The target is an IclR-ED domain-containing protein from a Chloroflexota bacterium.

Target sequence: MPSPQVVRLFTVVGNRTPLHATGAGKALLANLPPARRDALLERLDLRGYTAHTIVDRGVLRRTLDEVREKGYALDDEEYDEGVRCVAVAVIAASGRDSANAAPVAALSISAPANRLSRQRCAELAPVLRRAAAELAEALRDQAGAPS

Starting minibinder: MSKKDKLLLHLFFYVDPEEKKKYSKKYLEKQFKEYKKISKKPLKKLKKKLGENVVIIFSYYEFEE

This is the structural model for those sequences.
Amino acid sequence: MPSPQVVRLFTVVGNRTPLHATGAGKALLANLPPARRDALLERLDLRGYTAHTIVDRGVLRRTLDEVREKGYALDDEEYDEGVRCVAVAVIAASGRDSANAAPVAALSISAPANRLSRQRCAELAPVLRRAAAELAEALRDQAGAPS
Amino acid sequence: MSKKDKLLLHLFFYVDPEEKKKYSKKYLEKQFKEYKKISKKPLKKLKKKLGENVVIIFSYYEFEE
Repeated sequence: MPSPQVVRLFTVVGNRTPLHATGAGKALLANLPPARRDALLERLDLRGYTAHTIVDRGVLRRTLDEVREKGYALDDEEYDEGVRCVAVAVIAASGRDSANAAPVAALSISAPANRLSRQRCAELAPVLRRAAAELAEALRDQAGAPS
Repeated sequence: MSKKDKLLLHLFFYVDPEEKKKYSKKYLEKQFKEYKKISKKPLKKLKKKLGENVVIIFSYYEFEE
């Protein structure tokens, strides 16, 4: 049983992911400075990927308010039918405190929806938020001279 | 089993397009490599805490319009 398995690491460069239809995208959007978020909301093509995709700007705006308030985003089969994700933003404090904090990453867990319930996502959210805070701290310490 | 049976733990690095304009491509690539390097240990720690068959993925994002 390889439970202490060495982590397999995959790197994808240039990946394009819809902001409105993924947990990671919604976590990022919700945590952008308000003016930046509003500008993006006006411009986004709210393409429907599944019957569950949020395609109404008003609904999306309210969803993002909830995401910011709760501290996590849910992708409830909105990008791929049968897939659920929970995501949180990583907001690094380095240099960005002076320009108002903005996200530098999103951290998510994805799985088939029949194996990752909404209740499980809610339970994982605090674990992810703690990990995101640790990542933010680590990234801030190394990025101290962003010039 | 198939990829569908695994948890995907994904760290998506993001640079706002407006902030991207302020920096050279070379600087951003160096920052991304450094961020990935820094993130490996915290993500491996999280994977152990999750206690499941977890695949870790790193991505550099551009928004889809």

All structures and binding outcomes here are computational predictions, not measurements.

The variant L9M/I57M leaves predicted binding unchanged from the starting design, which remains the parent sequence. On the binder's first strand, Met9 keeps the leucine's packing against target Leu107 and also reaches Ile109. Position 57, on the second strand, makes no lasting contact with either side chain. Elsewhere, binder Tyr14 gains packing with target Val104, while binder Glu52 loses its salt bridge to target Arg120.

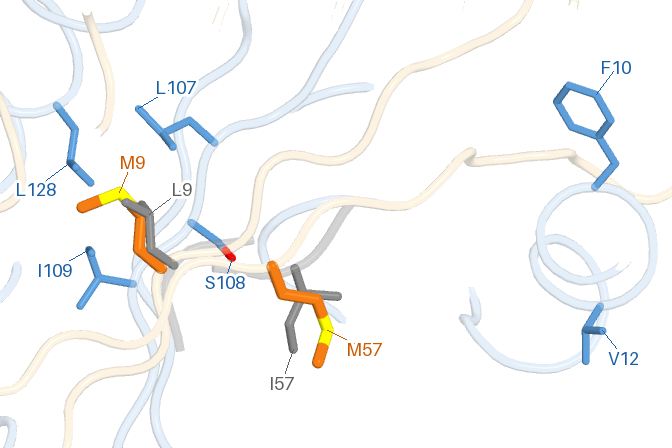
L9M/I57M near target Phe10, Leu107 and Ile109, with old side chains gray, new ones orange and target residues blue. The close-ups each come from a single predicted structure, whose polar contacts are dashed; the description keeps to bonds found in a majority of the models.

E18Q/E64Q comes out level with the parent sequence in the prediction. Residue 18, in the first helix, only grazes target Arg36 before and after. In the binder's tail, Gln64 still lies against target Arg16 but loses the hydrogen bond to Tyr49, so that bond and the removed charges seem dispensable here.

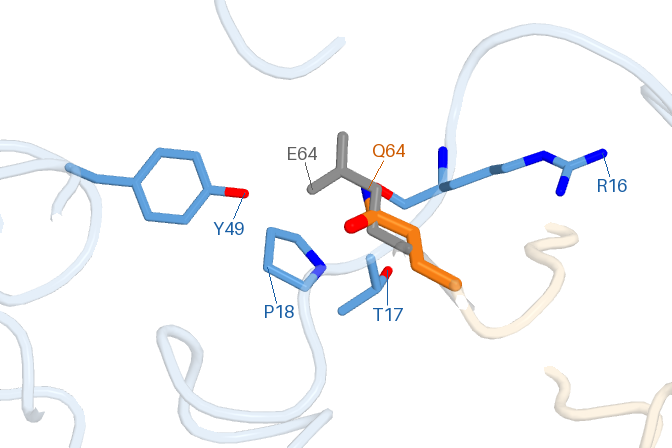
E64Q beside target Arg16 and Tyr49.

With H10N/Y14V, predicted affinity is about the same, although the pose shifts. Both first-strand positions keep their backbone hydrogen bonds, to target Ser108 and Val104 respectively. The smaller Val14 retains target Leu28 and trades Leu32 for packing with Val104 and Ala105. Strand pairing uses main-chain atoms, which may explain the tolerance.

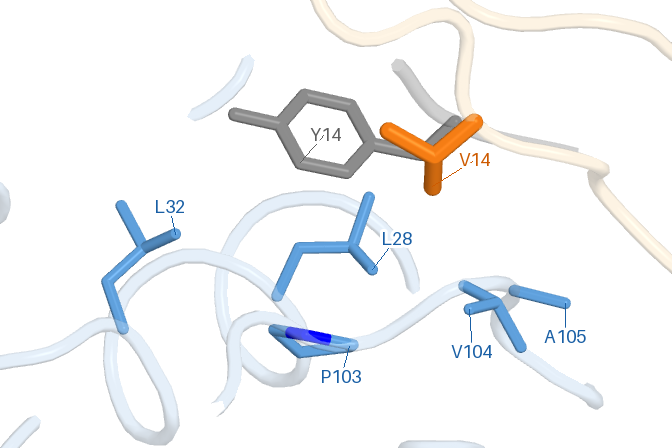
Y14V among target Leu28, Leu32, Val104 and Ala105.

L46M/Y61R/E62D is neither a better nor a poorer predicted binder. In the second helix, Met46 adds target Val127 and Leu128 to the existing Ala131 contact. On the second strand, Arg61 gives up the tyrosine's packing with target Thr17, Ala24 and Leu28, while Asp62 settles against target Arg16. Gains and losses may offset one another.

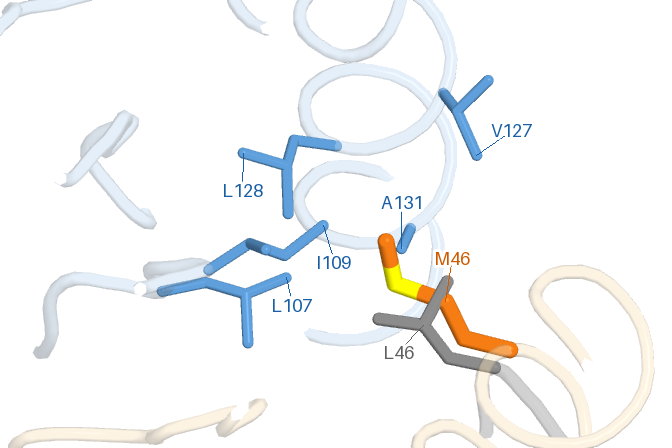
L46M facing target Val127, Leu128 and Ala131.

Predicted binding is unchanged by V55I/E64D. The added bulk at second-strand position 55 brings only a glancing contact with target Arg8. Asp64 keeps the charge and the packing on target Arg16 but, like glutamine, drops the hydrogen bond to Tyr49 at no evident cost.

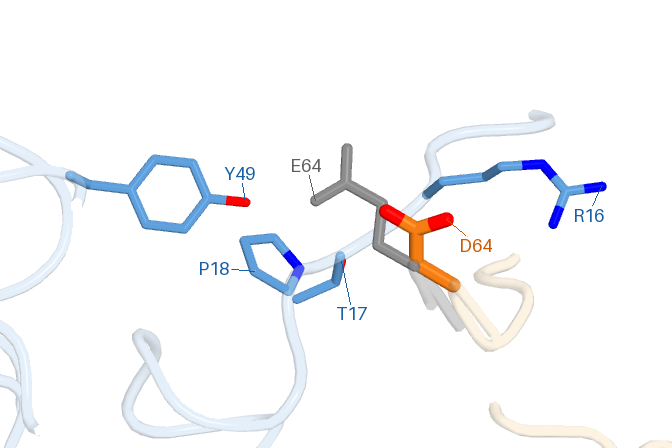
E64D with target Arg16 and Tyr49.

Q31R/F63M is predicted to improve binding and becomes the parent sequence. Position 31, in the second helix, has no stable target contact in either form. In the tail, Phe63 rests on target Leu19, whereas Met63 reaches both Leu19 and Leu40, perhaps because a flexible hydrophobic chain fits these leucines better than a rigid ring. Binder Phe13 and Tyr35 gain packing with target Ala105 and Val104 respectively, and binder Glu65 gains a backbone hydrogen bond to target Arg43. The contacts point toward Met63, but neither mutation is tested alone.

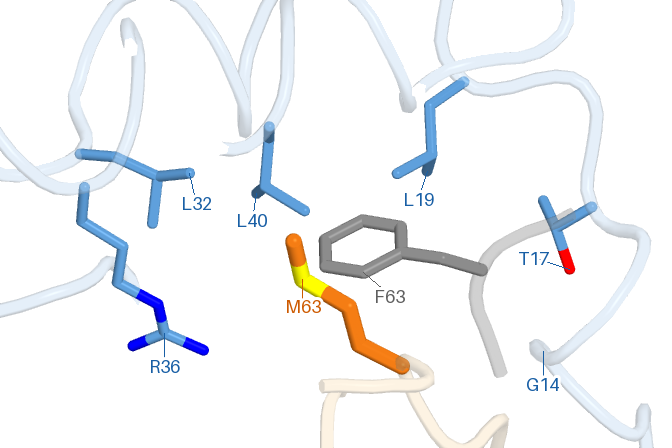
F63M near target Leu19, Leu32 and Leu40.

Against this new parent sequence, K4E/L8F makes no appreciable difference to predicted binding. Loop residue 4 only brushes target Arg115 with either charge. Phe8 keeps the first strand's backbone pairing with target Ser110, and its ring adds no packing. Binder Glu65 loses its backbone bond to target Arg43.

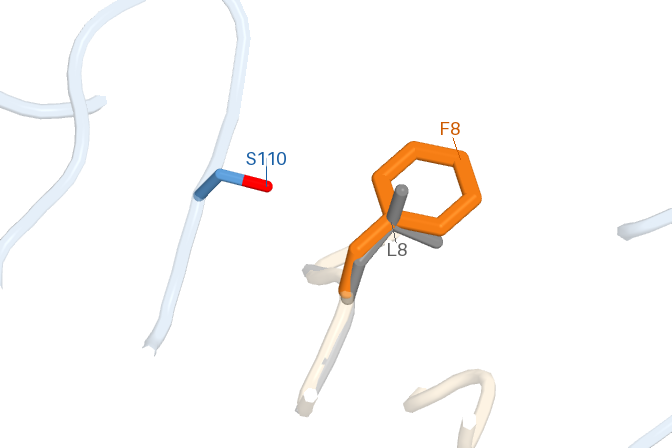
L8F opposite target Ser110.

L8I/Y60W ties with the parent sequence in the prediction. Ile8 preserves the main-chain bond to target Ser110, suggesting that the side chain matters little there. On the second strand, Trp60 forms a backbone hydrogen bond with target Val12, which the tyrosine only skims, yet the added pairing brings no net advantage.

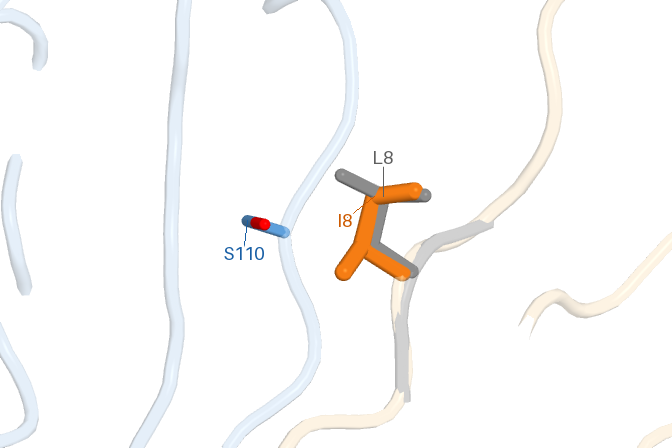
L8I alongside target Ser110.

L9I/K36H/E65R is predicted to impair binding and is set aside. Ile9 loosens the packing on target Leu107 that both leucine and methionine maintain, possibly because branching next to the backbone fits poorly. His36, in the second helix, stays marginal to the interface, near target Val7 and Leu9. Arg65 loses the bond to target Arg43 and may be repelled by it. That bond also disappears harmlessly in K4E/L8F, so its loss alone is an unlikely explanation.

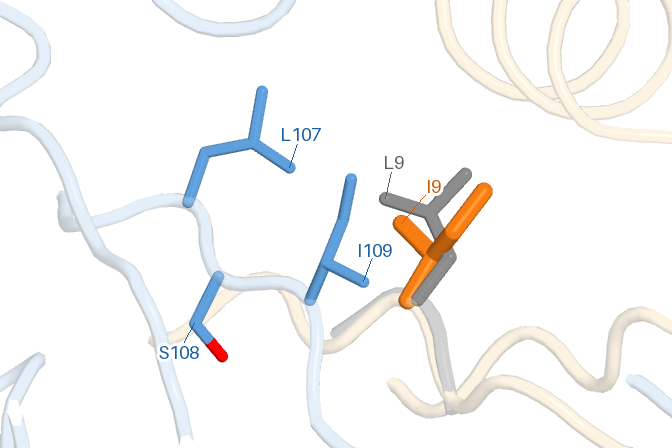
L9I beside target Leu107, Ser108 and Ile109.

L11Y/F58W/E65W comes out behind in the prediction, leaving the parent sequence in place. On the first strand, Tyr11 keeps target Leu107 and Leu135 and adds Ala105. Second-strand Trp58 packs against target Gln5, where phenylalanine lightly meets Leu9 and Phe10. Trp65 exchanges the bond to target Arg43 for packing with Leu19, Leu32, Arg36 and Leu40, and binder Tyr35 loses target Val104. The contacts do not readily explain the result, though placing a tyrosine hydroxyl among leucines could be costly.

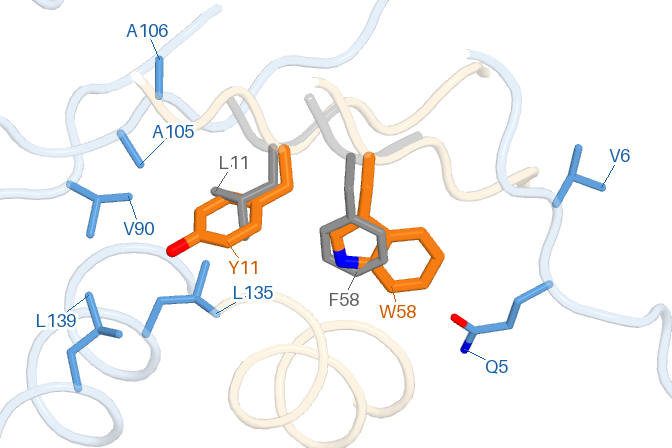
L11Y/F58W with target Gln5, Ala105 and Leu135.

For D5E/Y14S, predicted affinity holds steady. The longer Glu5 loses the loop's salt bridge with target Arg115 despite keeping its charge. Ser14 retains the contact with target Leu28 and the backbone pairing with Val104, and adds a hydrogen bond to the backbone of Pro103. Position 14 again appears not to need an aromatic ring.

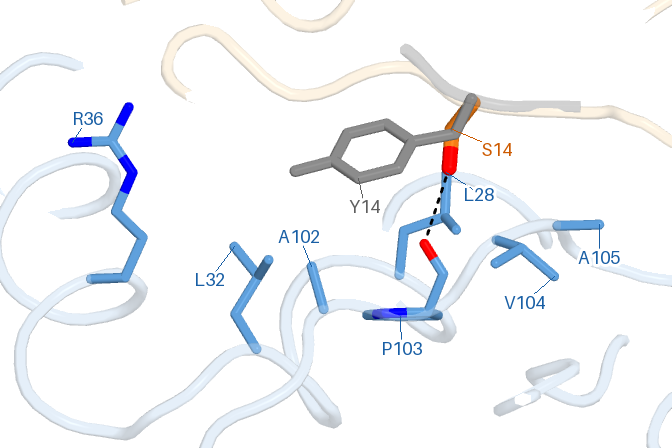
Y14S near target Leu28, Pro103 and Val104.

L8F/F12D/Y60R is a better predicted binder, and all three mutations pass into the parent sequence. Phe8 pairs with target Ser110 as leucine does. First-strand Asp12 gives up the ring's packing on target Ala24 but keeps the backbone bond to Ala106. Where Tyr60 hardly engages, Arg60 makes backbone hydrogen bonds with target Val12 and Gly14 and lies against Val13. Binder His10 gains a hydrogen bond to target Ser110, and binder Phe13 and Phe32 pick up target Val104 and Thr11 respectively. Fuller pairing of the second strand is a plausible cause, although no variant isolates Y60R or F12D.

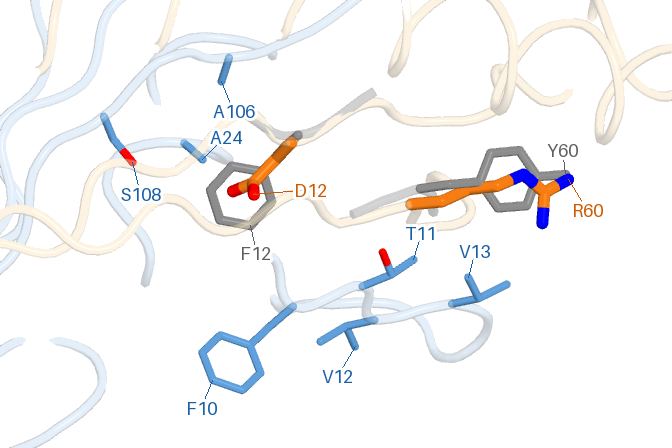
F12D/Y60R among target Val12, Val13, Ala24 and Ala106.

F8E/D16N/F58L matches the updated parent sequence in predicted binding. Even glutamate at position 8 keeps the backbone bond to target Ser110. Neutral Asn16 gives up a loop salt bridge with target Arg36. Leu58 still packs against target Leu9, but its backbone pairing moves from Phe10 and Val12 to Arg8. New contacts near the target's C terminus, including binder Phe13 with target Leu139, may compensate.

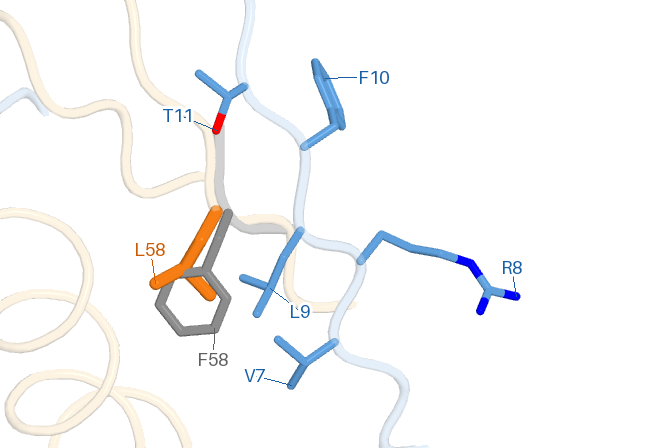
F58L along target Arg8, Leu9 and Phe10.

Y14V/E19M has no clear effect on predicted affinity. Val14 keeps target Leu28, adds Val104 and Ala105, and restores the backbone bond to Val104 that the tyrosine lacks in this parent sequence. Position 19, in the first helix, has no steady partner either way. Binder Phe13 loses target Val104, and binder Phe32 and Lys36 lose target Thr11.

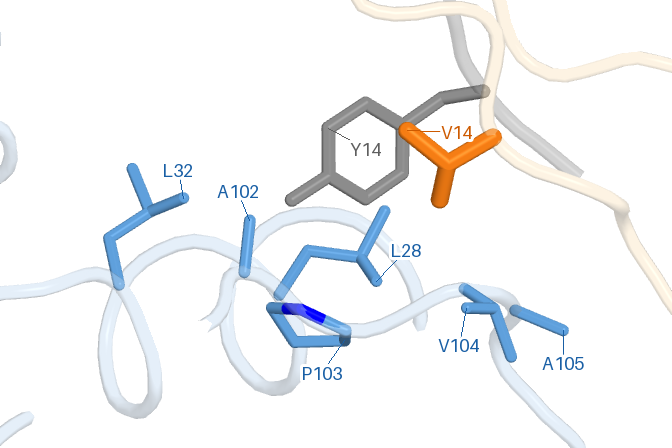
Y14V with target Leu28, Val104 and Ala105.

The prediction places K22L/I38K/F58L on a par with the parent sequence. First-helix residue 22 stays out of the interface. In the second helix, Lys38 largely gives up the isoleucine's packing on target Ala138, Leu139 and Gln142. Leu58 loses the packing with target Leu9 and the pairing with Phe10 and Val12. Binder Phe13 moves from target Val104 to Leu139, and the contacts with target Thr11 go again. Why these losses are tolerated is unclear from the contacts.

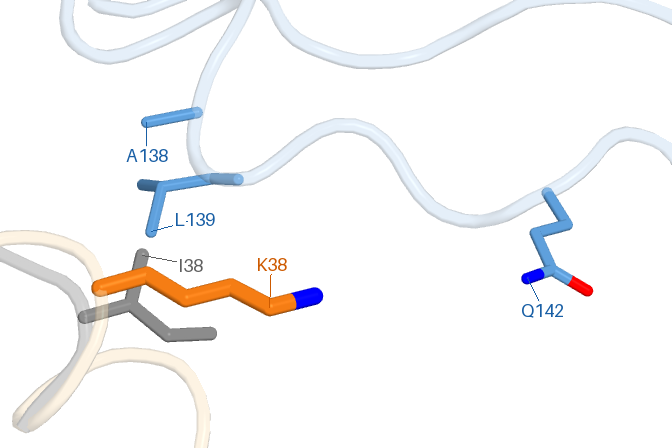
I38K facing target Ala138, Leu139 and Gln142.

Predicted binding is reduced by I56V/E62R/E64I, and the variant is not kept. On the second strand, the shorter Val56 no longer reaches target Leu9. Arg62 makes only faint contact, as the glutamate does, but puts a positive charge in the region of target Arg16. Ile64 loses the salt bridge to target Arg16 and the packing with Leu44. The earlier tolerated mutations at position 64 both keep contact with that arginine, so leaving it may matter more than losing the charge. Contacts with target Val104 and Thr11 also vanish, but they do so without penalty in the preceding two variants.

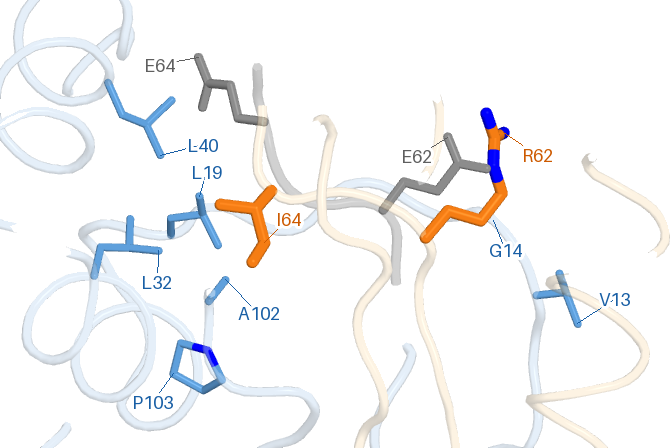
E62R/E64I near target Gly14, Leu19 and Leu40, with the old binder superposed on the new pose.

The best design overall is L8F/F12D/Q31R/Y60R/F63M, which has higher predicted affinity than the start and a confidently modelled interface.

Final sequence: MSKKDKLFLHLDFYVDPEEKKKYSKKYLEKRFKEYKKISKKPLKKLKKKLGENVVIIFSRYEMEE

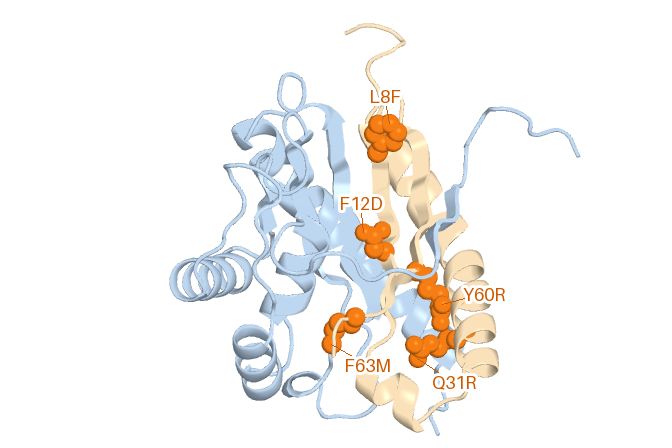
The whole final complex, with the target pale blue, the binder pale orange and side chains that differ from the start as orange spheres.

The predictions favor a binder that pairs its backbone with two target strands: binder positions 8, 10 and 12 with target Ser110, Ser108 and Ala106, and binder positions 58 and 60 with target Phe10, Val12 and Gly14. Positions 8 and 14 accept varied side chains. Hydrophobic packing comes from binder Leu7, Leu9, Leu11, Leu46 and Leu50, which cover target Leu107, Ile109, Ala131 and Leu135. The favored additions are Met63 together with Arg31, and Arg60 together with Phe8 and Asp12. Acidic binder residues at 5, 16 and 64 complement target Arg115, Arg36 and Arg16, although each can be replaced in some variant without predicted loss.

The changes to avoid are known only in combination: branching at position 9 with arginine at 65 and histidine at 36, bulkier aromatics at 11, 58 and 65, and a shortened residue 56 with the acids at 62 and 64 removed. Extra contacts alone often leave predicted binding unchanged, so the predictions favor preserving the leucine surface and the acidic tail while keeping both strands paired.